# Side-chain replacements in a minibinder against a Nectriaceae Ecp2 domain protein

The binder covers a mostly helical surface of an Ecp2 effector protein domain-containing protein from Nectriaceae, where exposed hydrophobic side chains lie among charged ones.

Target sequence: MFKTILMALLATQGLCNATGSMRQARVLGRESPPQIDHFGWQAFTEYTGIDAKQYIESPAQGLPESFSCTKGEGPERLDCPAAISAWEGQVEDDHIHVNAGQCISATDGECRTVLCAPLGHLRIHIEEIIGRMWNPLSMRCVLGGYGGILQSEDSAFVIEMGRPL

Starting binder, 63 residues with two helices: SIPPTEEDLKNANEAQKQFNEKIARKEQAIAEGKLSEEEAAKHREIIAAIRKKLRVIEEFKQQ

In silico complex, binder last:
Amino acid sequence: MFKTILMALLATQGLCNATGSMRQARVLGRESPPQIDHFGWQAFTEYTGIDAKQYIESPAQGLPESFSCTKGEGPERLDCPAAISAWEGQVEDDHIHVNAGQCISATDGECRTVLCAPLGHLRIHIEEIIGRMWNPLSMRCVLGGYGGILQSEDSAFVIEMGRPL
Amino acid sequence: SIPPTEEDLKNANEAQKQFNEKIARKEQAIAEGKLSEEEAAKHREIIAAIRKKLRVIEEFKQQ
Repeated sequence: MFKTILMALLATQGLCNATGSMRQARVLGRESPPQIDHFGWQAFTEYTGIDAKQYIESPAQGLPESFSCTKGEGPERLDCPAAISAWEGQVEDDHIHVNAGQCISATDGECRTVLCAPLGHLRIHIEEIIGRMWNPLSMRCVLGGYGGILQSEDSAFVIEMGRPL
Repeated sequence: SIPPTEEDLKNANEAQKQFNEKIARKEQAIAEGKLSEEEAAKHREIIAAIRKKLRVIEEFKQQ
């Protein structure tokens, strides 16, 4: 046991925040596997700037699949392969399930991948999700330094790749 | 449907180089024998994920 460590840690932790403790827990326990989080579609629309009223008042029926690259710095592309592969641990019978109005994120390092079900419960084969994370989102956006957002046909799901929040 | 642009190809080439360098560093760390079994397994998982992305990049470039 080292005197210096004990004294410095007590003084620092008592004043600031729990950031150091959360980072240690993430490194020791949850950094090895990608971090999986669940959150609401409303939160997704808030940080992306997507108009949530448009989804409610103007159903996306008949809309083709589309994507766009986001403004600002994209995710660290070197971290994205593991963040994408993390979805393989989120399947039941090779399908991903997302409750209506919910999102799931998988984060590794500085790459965050997100799947949302804005309109209804989603049951989708994992290859439909990770395939779009590779192409077009990685090929057209992430490899160029941007984040990306993809809206499926009829907005059944939305996929995002970006930096952690 | 849209073929890769010149900028897409440039970005893809740069990314492939960086991914191969990351694989090499992780393979060297495994070979040095200082990783725990758990750490080495994590490195192999990351390497496998990167190799899958390298295949997707190559297919994209050849559209």

On the target, L78, P81, W134, M139 and L143 provide the nonpolar surface, with R77, D79 and R140 alongside. Nothing here is measured: both the structures and the effects on binding are computed predictions. Each design is made from the best binder so far, called the template, and compared with it.

## Q63I

Q63, the binder's last residue, only grazes target R140. For this binder, Q63I is predicted to be binding-neutral. The isoleucine finds no lasting contact, which suggests that the glutamine's brush with the target is dispensable. The template is unchanged.

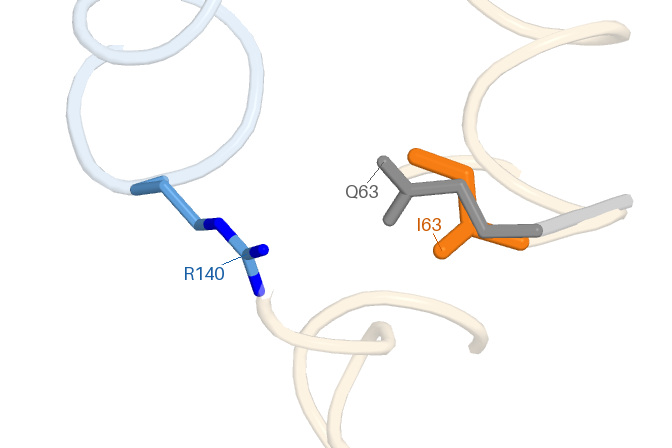
Q63I near target R140, with the old side chain gray, the new one orange and the target's residues blue. Only one of the repeated predictions is pictured each time, with dashes for its possible hydrogen bonds; the description keeps to bonds found in a majority of the models.

## Q18Y

In binder helix 1, Q18 hydrogen-bonds to target R77 and rests against L78. Where Q18Y is made, predicted affinity falls sharply. The variant cannot be placed on the target with confidence, so its contacts are unknown. The aromatic ring may be too bulky for this site.

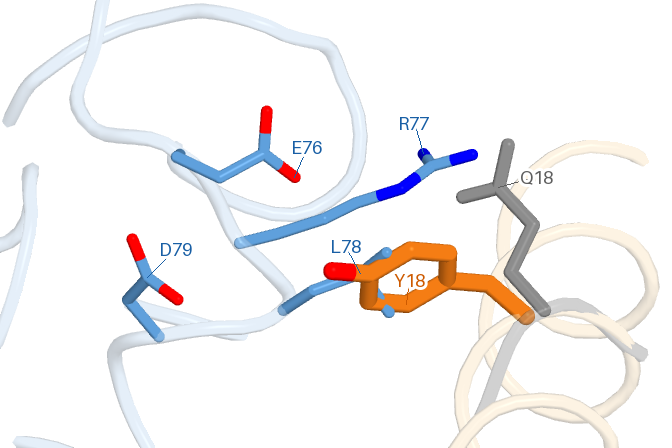
Q18Y laid onto the earlier design's pose, beside target E76, R77, L78 and D79.

## N11D

N11, in binder helix 1, lies against target L143 and G144. Variant N11D is modelled as a badly compromised binder. The aspartate keeps those contacts, but the backbone hydrogen bond from binder P3 to target R140 is lost. The two side chains are similar in shape, so the likely cost is a charge held against an uncharged surface.

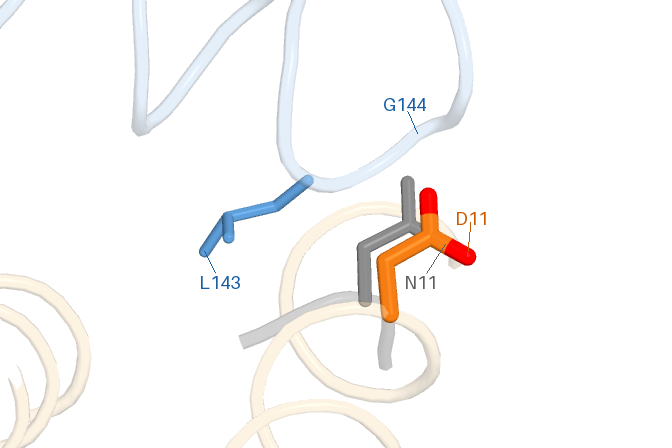
N11D with target L143 and G144.

## K22Y

K22 of binder helix 1 forms a salt bridge with target D79 and a hydrogen bond to the L78 backbone. K22Y is predicted to hinder binding severely. The tyrosine leans on L78 but makes neither polar link, which probably explains much of the loss. Binder K52 also leaves target W134, and binder K53 loses its hydrogen bond to target S138.

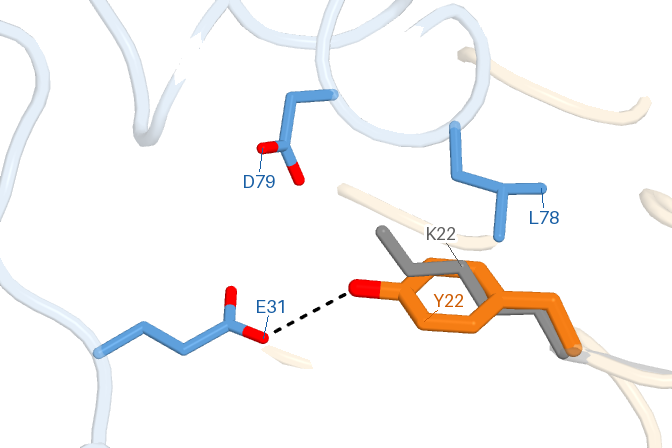
K22Y with target E31, L78 and D79.

## F60Y

F60, late in binder helix 2, sits against target M139 and R140. With F60Y, computed affinity drops steeply. The tyrosine keeps both contacts and adds a hydrogen bond to R140, so the contacts do not explain the drop. One possibility is that taking the hydroxyl out of water costs more than the new bond returns.

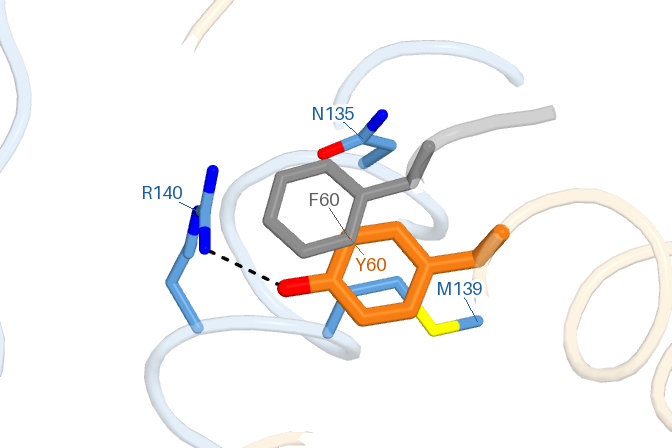
F60Y with target N135, M139 and R140.

## Q18E

Binder Q18 still hydrogen-bonds to target R77 and touches L78. Variant Q18E is predicted to be an improved binder. The glutamate forms a salt bridge with R77 and gives up L78, which binder K22 now packs against. Adding a complementary charge without adding bulk is a plausible source of the gain. Q18E is carried forward in the template.

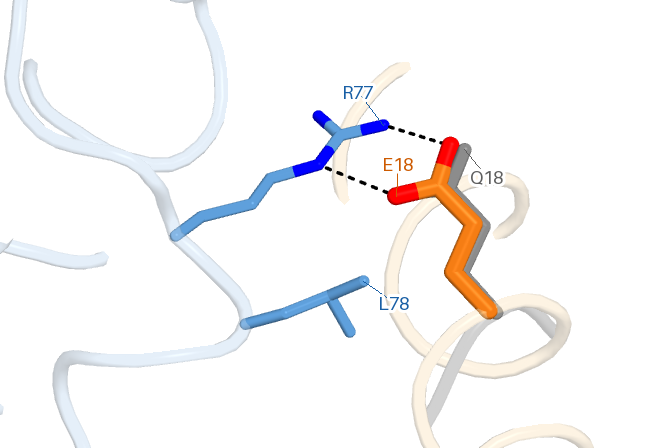
Q18E with target R77 and L78.

## I46Y

I46, in binder helix 2, rests on E31 in a target loop. For this binder, I46Y is expected to hinder binding. The tyrosine holds no stable contact, the binder shifts, and its K22 loses the polar links to target L78 and D79. The larger ring may not fit the original arrangement.

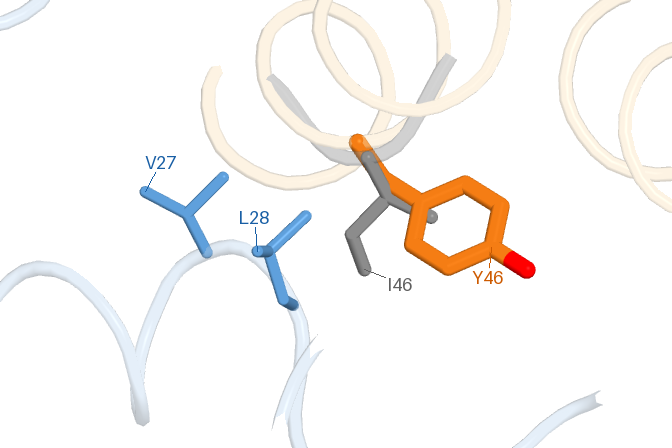
I46Y near target V27 and L28, with the old binder laid onto the new pose.

## E39W

E39 of binder helix 2 makes only glancing contact with target R30. Where E39W is made, modelled affinity falls a long way. The tryptophan lies against target R30 and E31, binder K42 loses its contact with E31, and binder E18 gains one with target L78. A large hydrophobic ring probably suits this charged loop poorly.

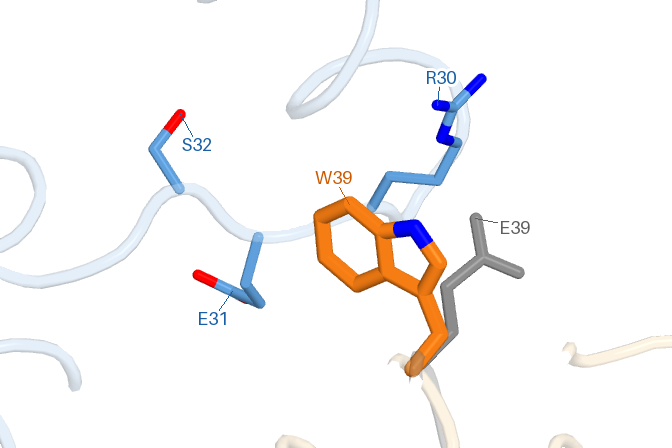
E39W with target R30, E31 and S32.

## T5Q

T5, in the binder's opening loop, scarcely reaches target R140. Variant T5Q is computed to be a weaker binder. The glutamine's contact is just as marginal, so the interface offers no explanation. Threonine often caps the start of a helix, and that role may be lost here.

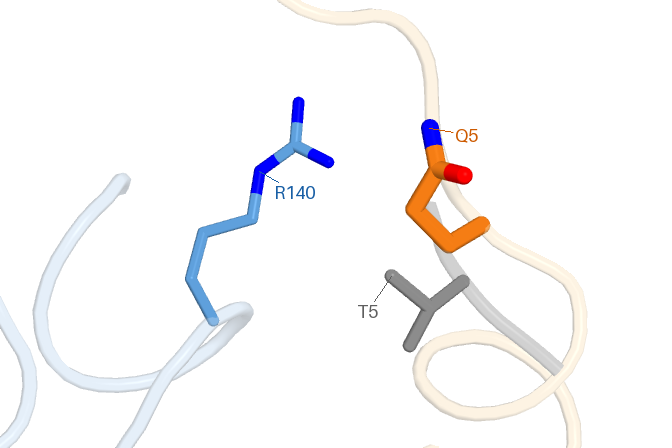
T5Q near target R140.

## K22R

Binder K22 pairs with target D79, packs against L78 and hydrogen-bonds to the L78 backbone. In the prediction, K22R hinders binding. The arginine keeps all of these interactions, and binder E18 gains contact with L78, leaving no evident cause. The broader guanidinium group may fit less comfortably than lysine's amine.

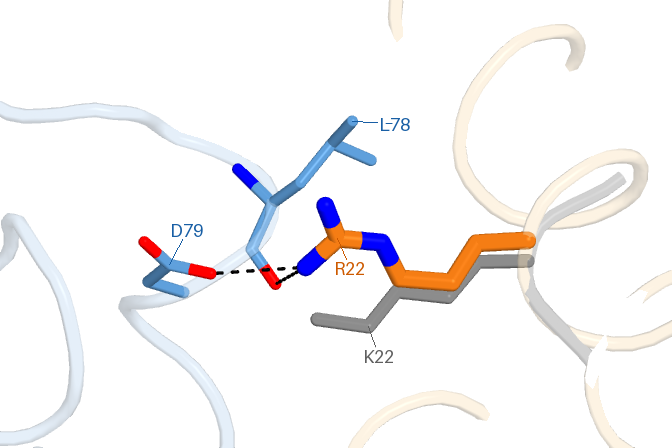
K22R with target L78 and D79.

## A15T

A15, in binder helix 1, is tucked against target R77 and L143. With A15T, predicted affinity plunges. The threonine keeps both neighbours and hydrogen-bonds to R77, but the binder moves. Its F19 leaves target R77, and its K22 gives up target L78 while gaining a salt bridge to E31. The branched side chain likely needs more room than the site allows.

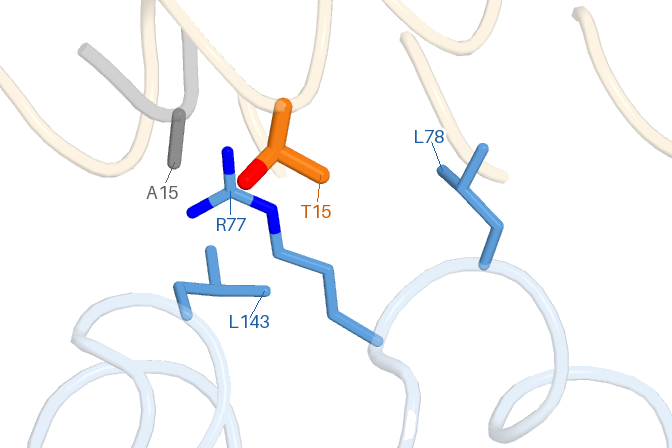
A15T with target R77, L78 and L143.

## F19L

F19 of binder helix 1 spans target R77, L78 and P81. Variant F19L is modelled as a severely compromised binder. No reliable placement emerges, so new contacts cannot be assigned. Leucine is also hydrophobic, which suggests that the reach and flat face of the ring are what matter.

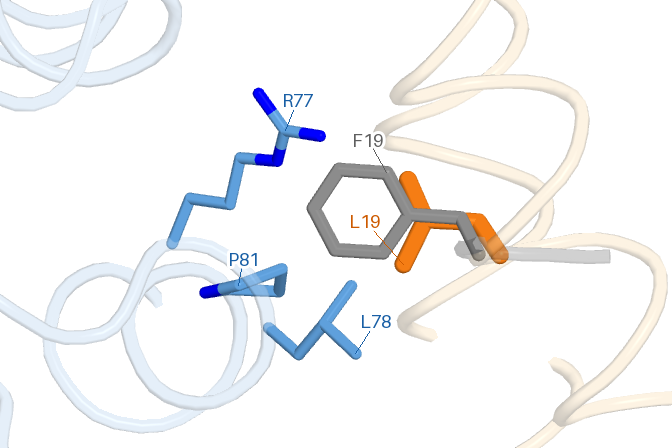
F19L with target R77, L78 and P81.

## Q63G

In this template, the binder's terminal Q63 lightly brushes target N135 and R140. Q63G is predicted to hinder binding. The glycine has no persistent contact, but neither does the tolerated isoleucine of Q63I, so lost contact is an unlikely explanation. Glycine's flexibility may instead loosen the end of helix 2.

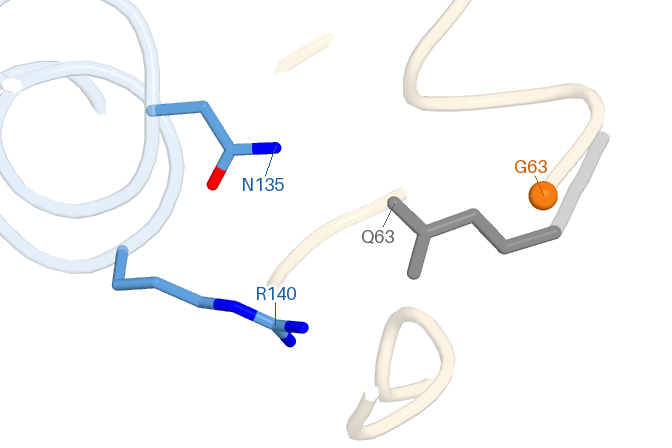
Q63G near target N135 and R140.

## D8E

D8, early in binder helix 1, forms a salt bridge with target R140. Where D8E is made, computed affinity climbs. The glutamate keeps the bridge and also packs against R140, while binder V56 gains contact with target M139. The extra methylene probably lets the charges pair with a closer fit. D8E joins Q18E in the template.

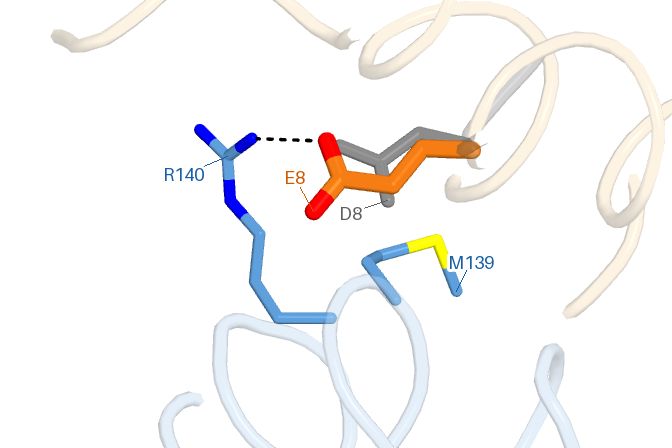
D8E with target M139 and R140.

## K53Q

K53, in binder helix 2, touches target P81 and M139 and hydrogen-bonds to S138. Variant K53Q is predicted to be a better binder. The glutamine settles against P81 and W134, without the M139 contact or the hydrogen bond. A neutral side chain may be easier to bury in this largely nonpolar patch. K53Q is added to the template.

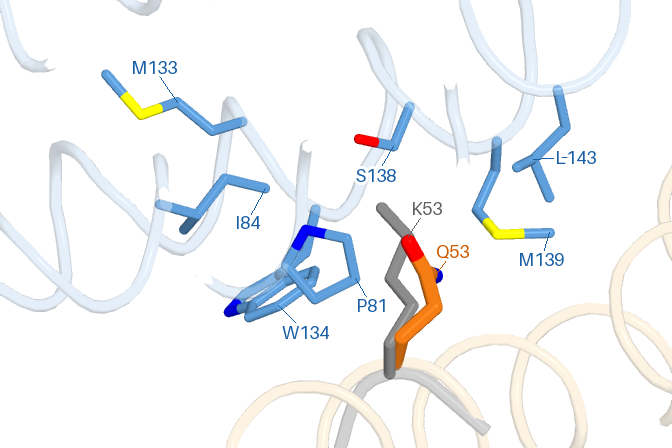
K53Q among target residues including P81, W134, S138 and M139.

## A15K

Binder A15 still sits against target R77 and L143. For this binder, A15K is expected to hinder binding greatly. The lysine touches both but brings a positive charge close to R77, whose salt bridge with binder E18 is lost. Binder K42 also leaves target E31. Repulsion probably adds to the crowding suggested by A15T.

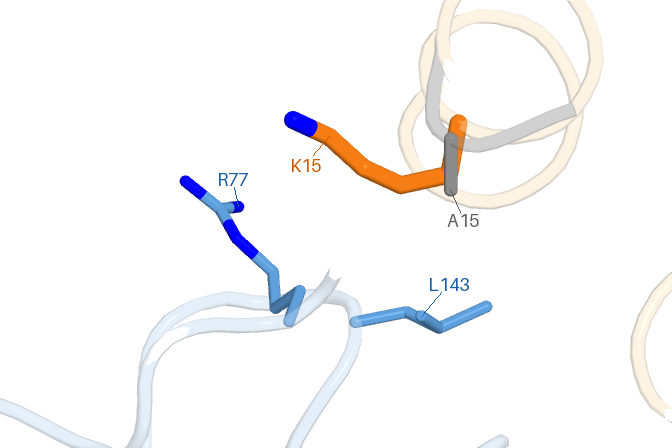
A15K with target R77 and L143.

## A49S

A49 of binder helix 2 rests on target P81. With A49S, modelled affinity is preserved. The serine stays on P81 and adds a hydrogen bond to the target's A82 backbone, which may only repay the cost of removing water from the hydroxyl. The template keeps alanine.

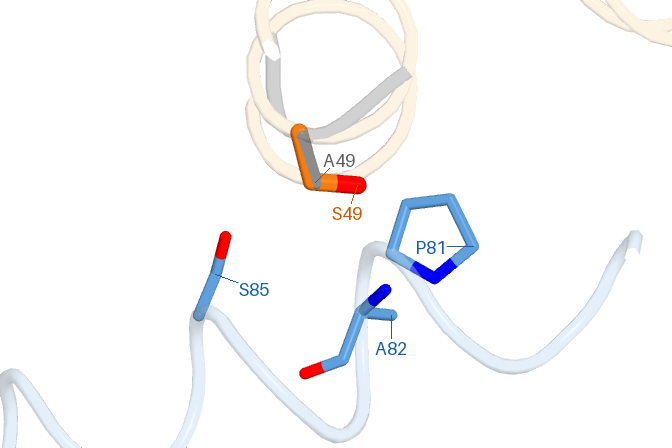
A49S with target P81, A82 and S85.

## V56K

V56, in binder helix 2, contacts target W134 and M139. Variant V56K is predicted to bind about as well as the template. The lysine keeps W134 and loses M139. Its aliphatic stem may stand in for valine while the charge stays in water. The replacement is not carried forward.

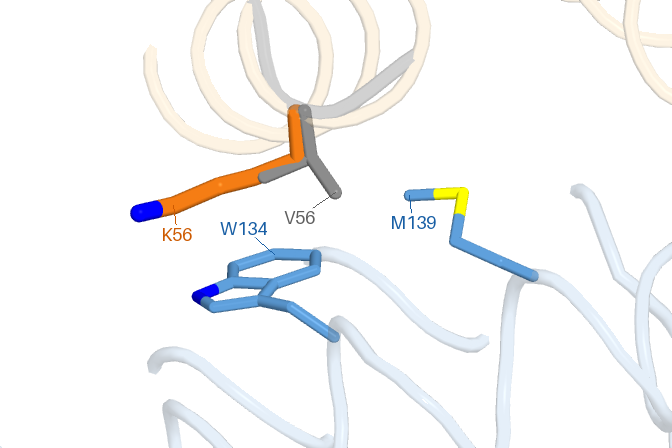
V56K with target W134 and M139.

## E18I

Binder E18 forms a salt bridge with target R77. E18I is computed to be binding-neutral. The isoleucine packs against R77 and L78, while binder A15 loses contact with R77. Compact nonpolar packing apparently makes up for the charge pair, so the salt bridge is not the only way to fill this site. The template keeps glutamate.

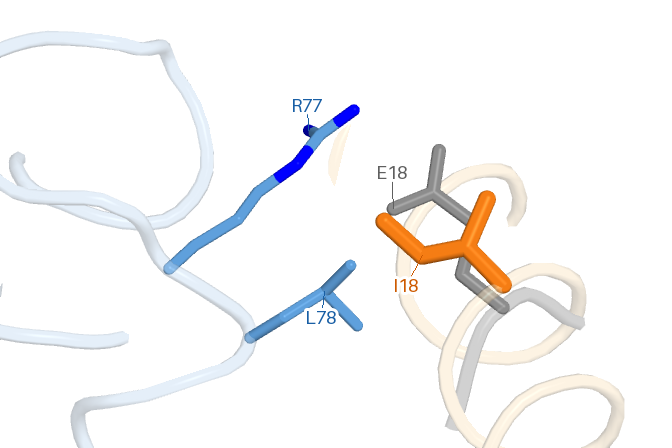
E18I with target R77 and L78.

## The resulting binder: D8E, Q18E and K53Q

The best design carries these three replacements. It is predicted to bind far better than the starting binder, and its interface is modelled with confidence.

Final sequence: SIPPTEEELKNANEAQKEFNEKIARKEQAIAEGKLSEEEAAKHREIIAAIRKQLRVIEEFKQQ

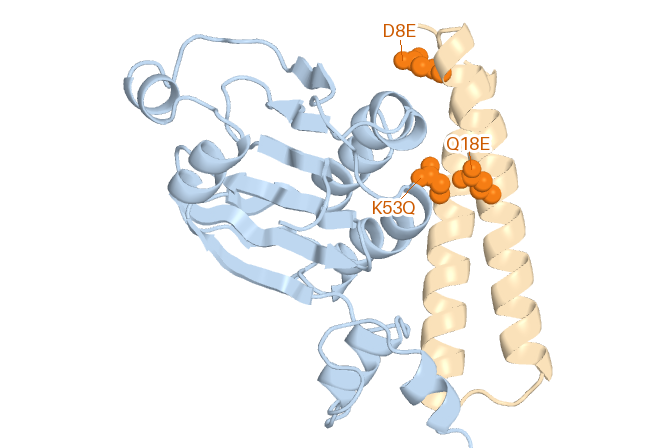
The final complex, with the target pale blue, the binder pale orange and the side chains that differ from the start as orange spheres.

## What the predictions favor

Along binder helix 1, the predictions favor a close fit to the target's R77 to P81 stretch and to R140, L143 and G144. Position 8 does better with glutamate than aspartate opposite target R140. Position 11 prefers neutral asparagine to aspartate, position 15 a small alanine, and position 19 the ring of phenylalanine. Position 18 accepts either glutamate, which pairs with target R77, or isoleucine, which packs there, but not tyrosine. At position 22, lysine is the best of the residues tried against target L78 and D79.

Binder helix 2 covers target P81, W134 and M139. Here the predictions favor glutamine over lysine at position 53 and phenylalanine over tyrosine at 60, while position 49 tolerates serine and 56 tolerates lysine. Binder I50 and I57 also make hydrophobic contacts, and binder K26 pairs with target E31, but these positions are untested.

The predictions argue against aromatic bulk at binder positions 39 and 46, beside the target's charged loop, and against a positive charge at position 15, beside target R77. Changes near the binder's ends can cost affinity in the model despite little contact, as T5Q and Q63G do. An extra hydrogen bond is not enough to justify a replacement, since F60Y, A15T and A49S each add one without a predicted gain. The favored changes are modest adjustments of charge or length at positions that already fit.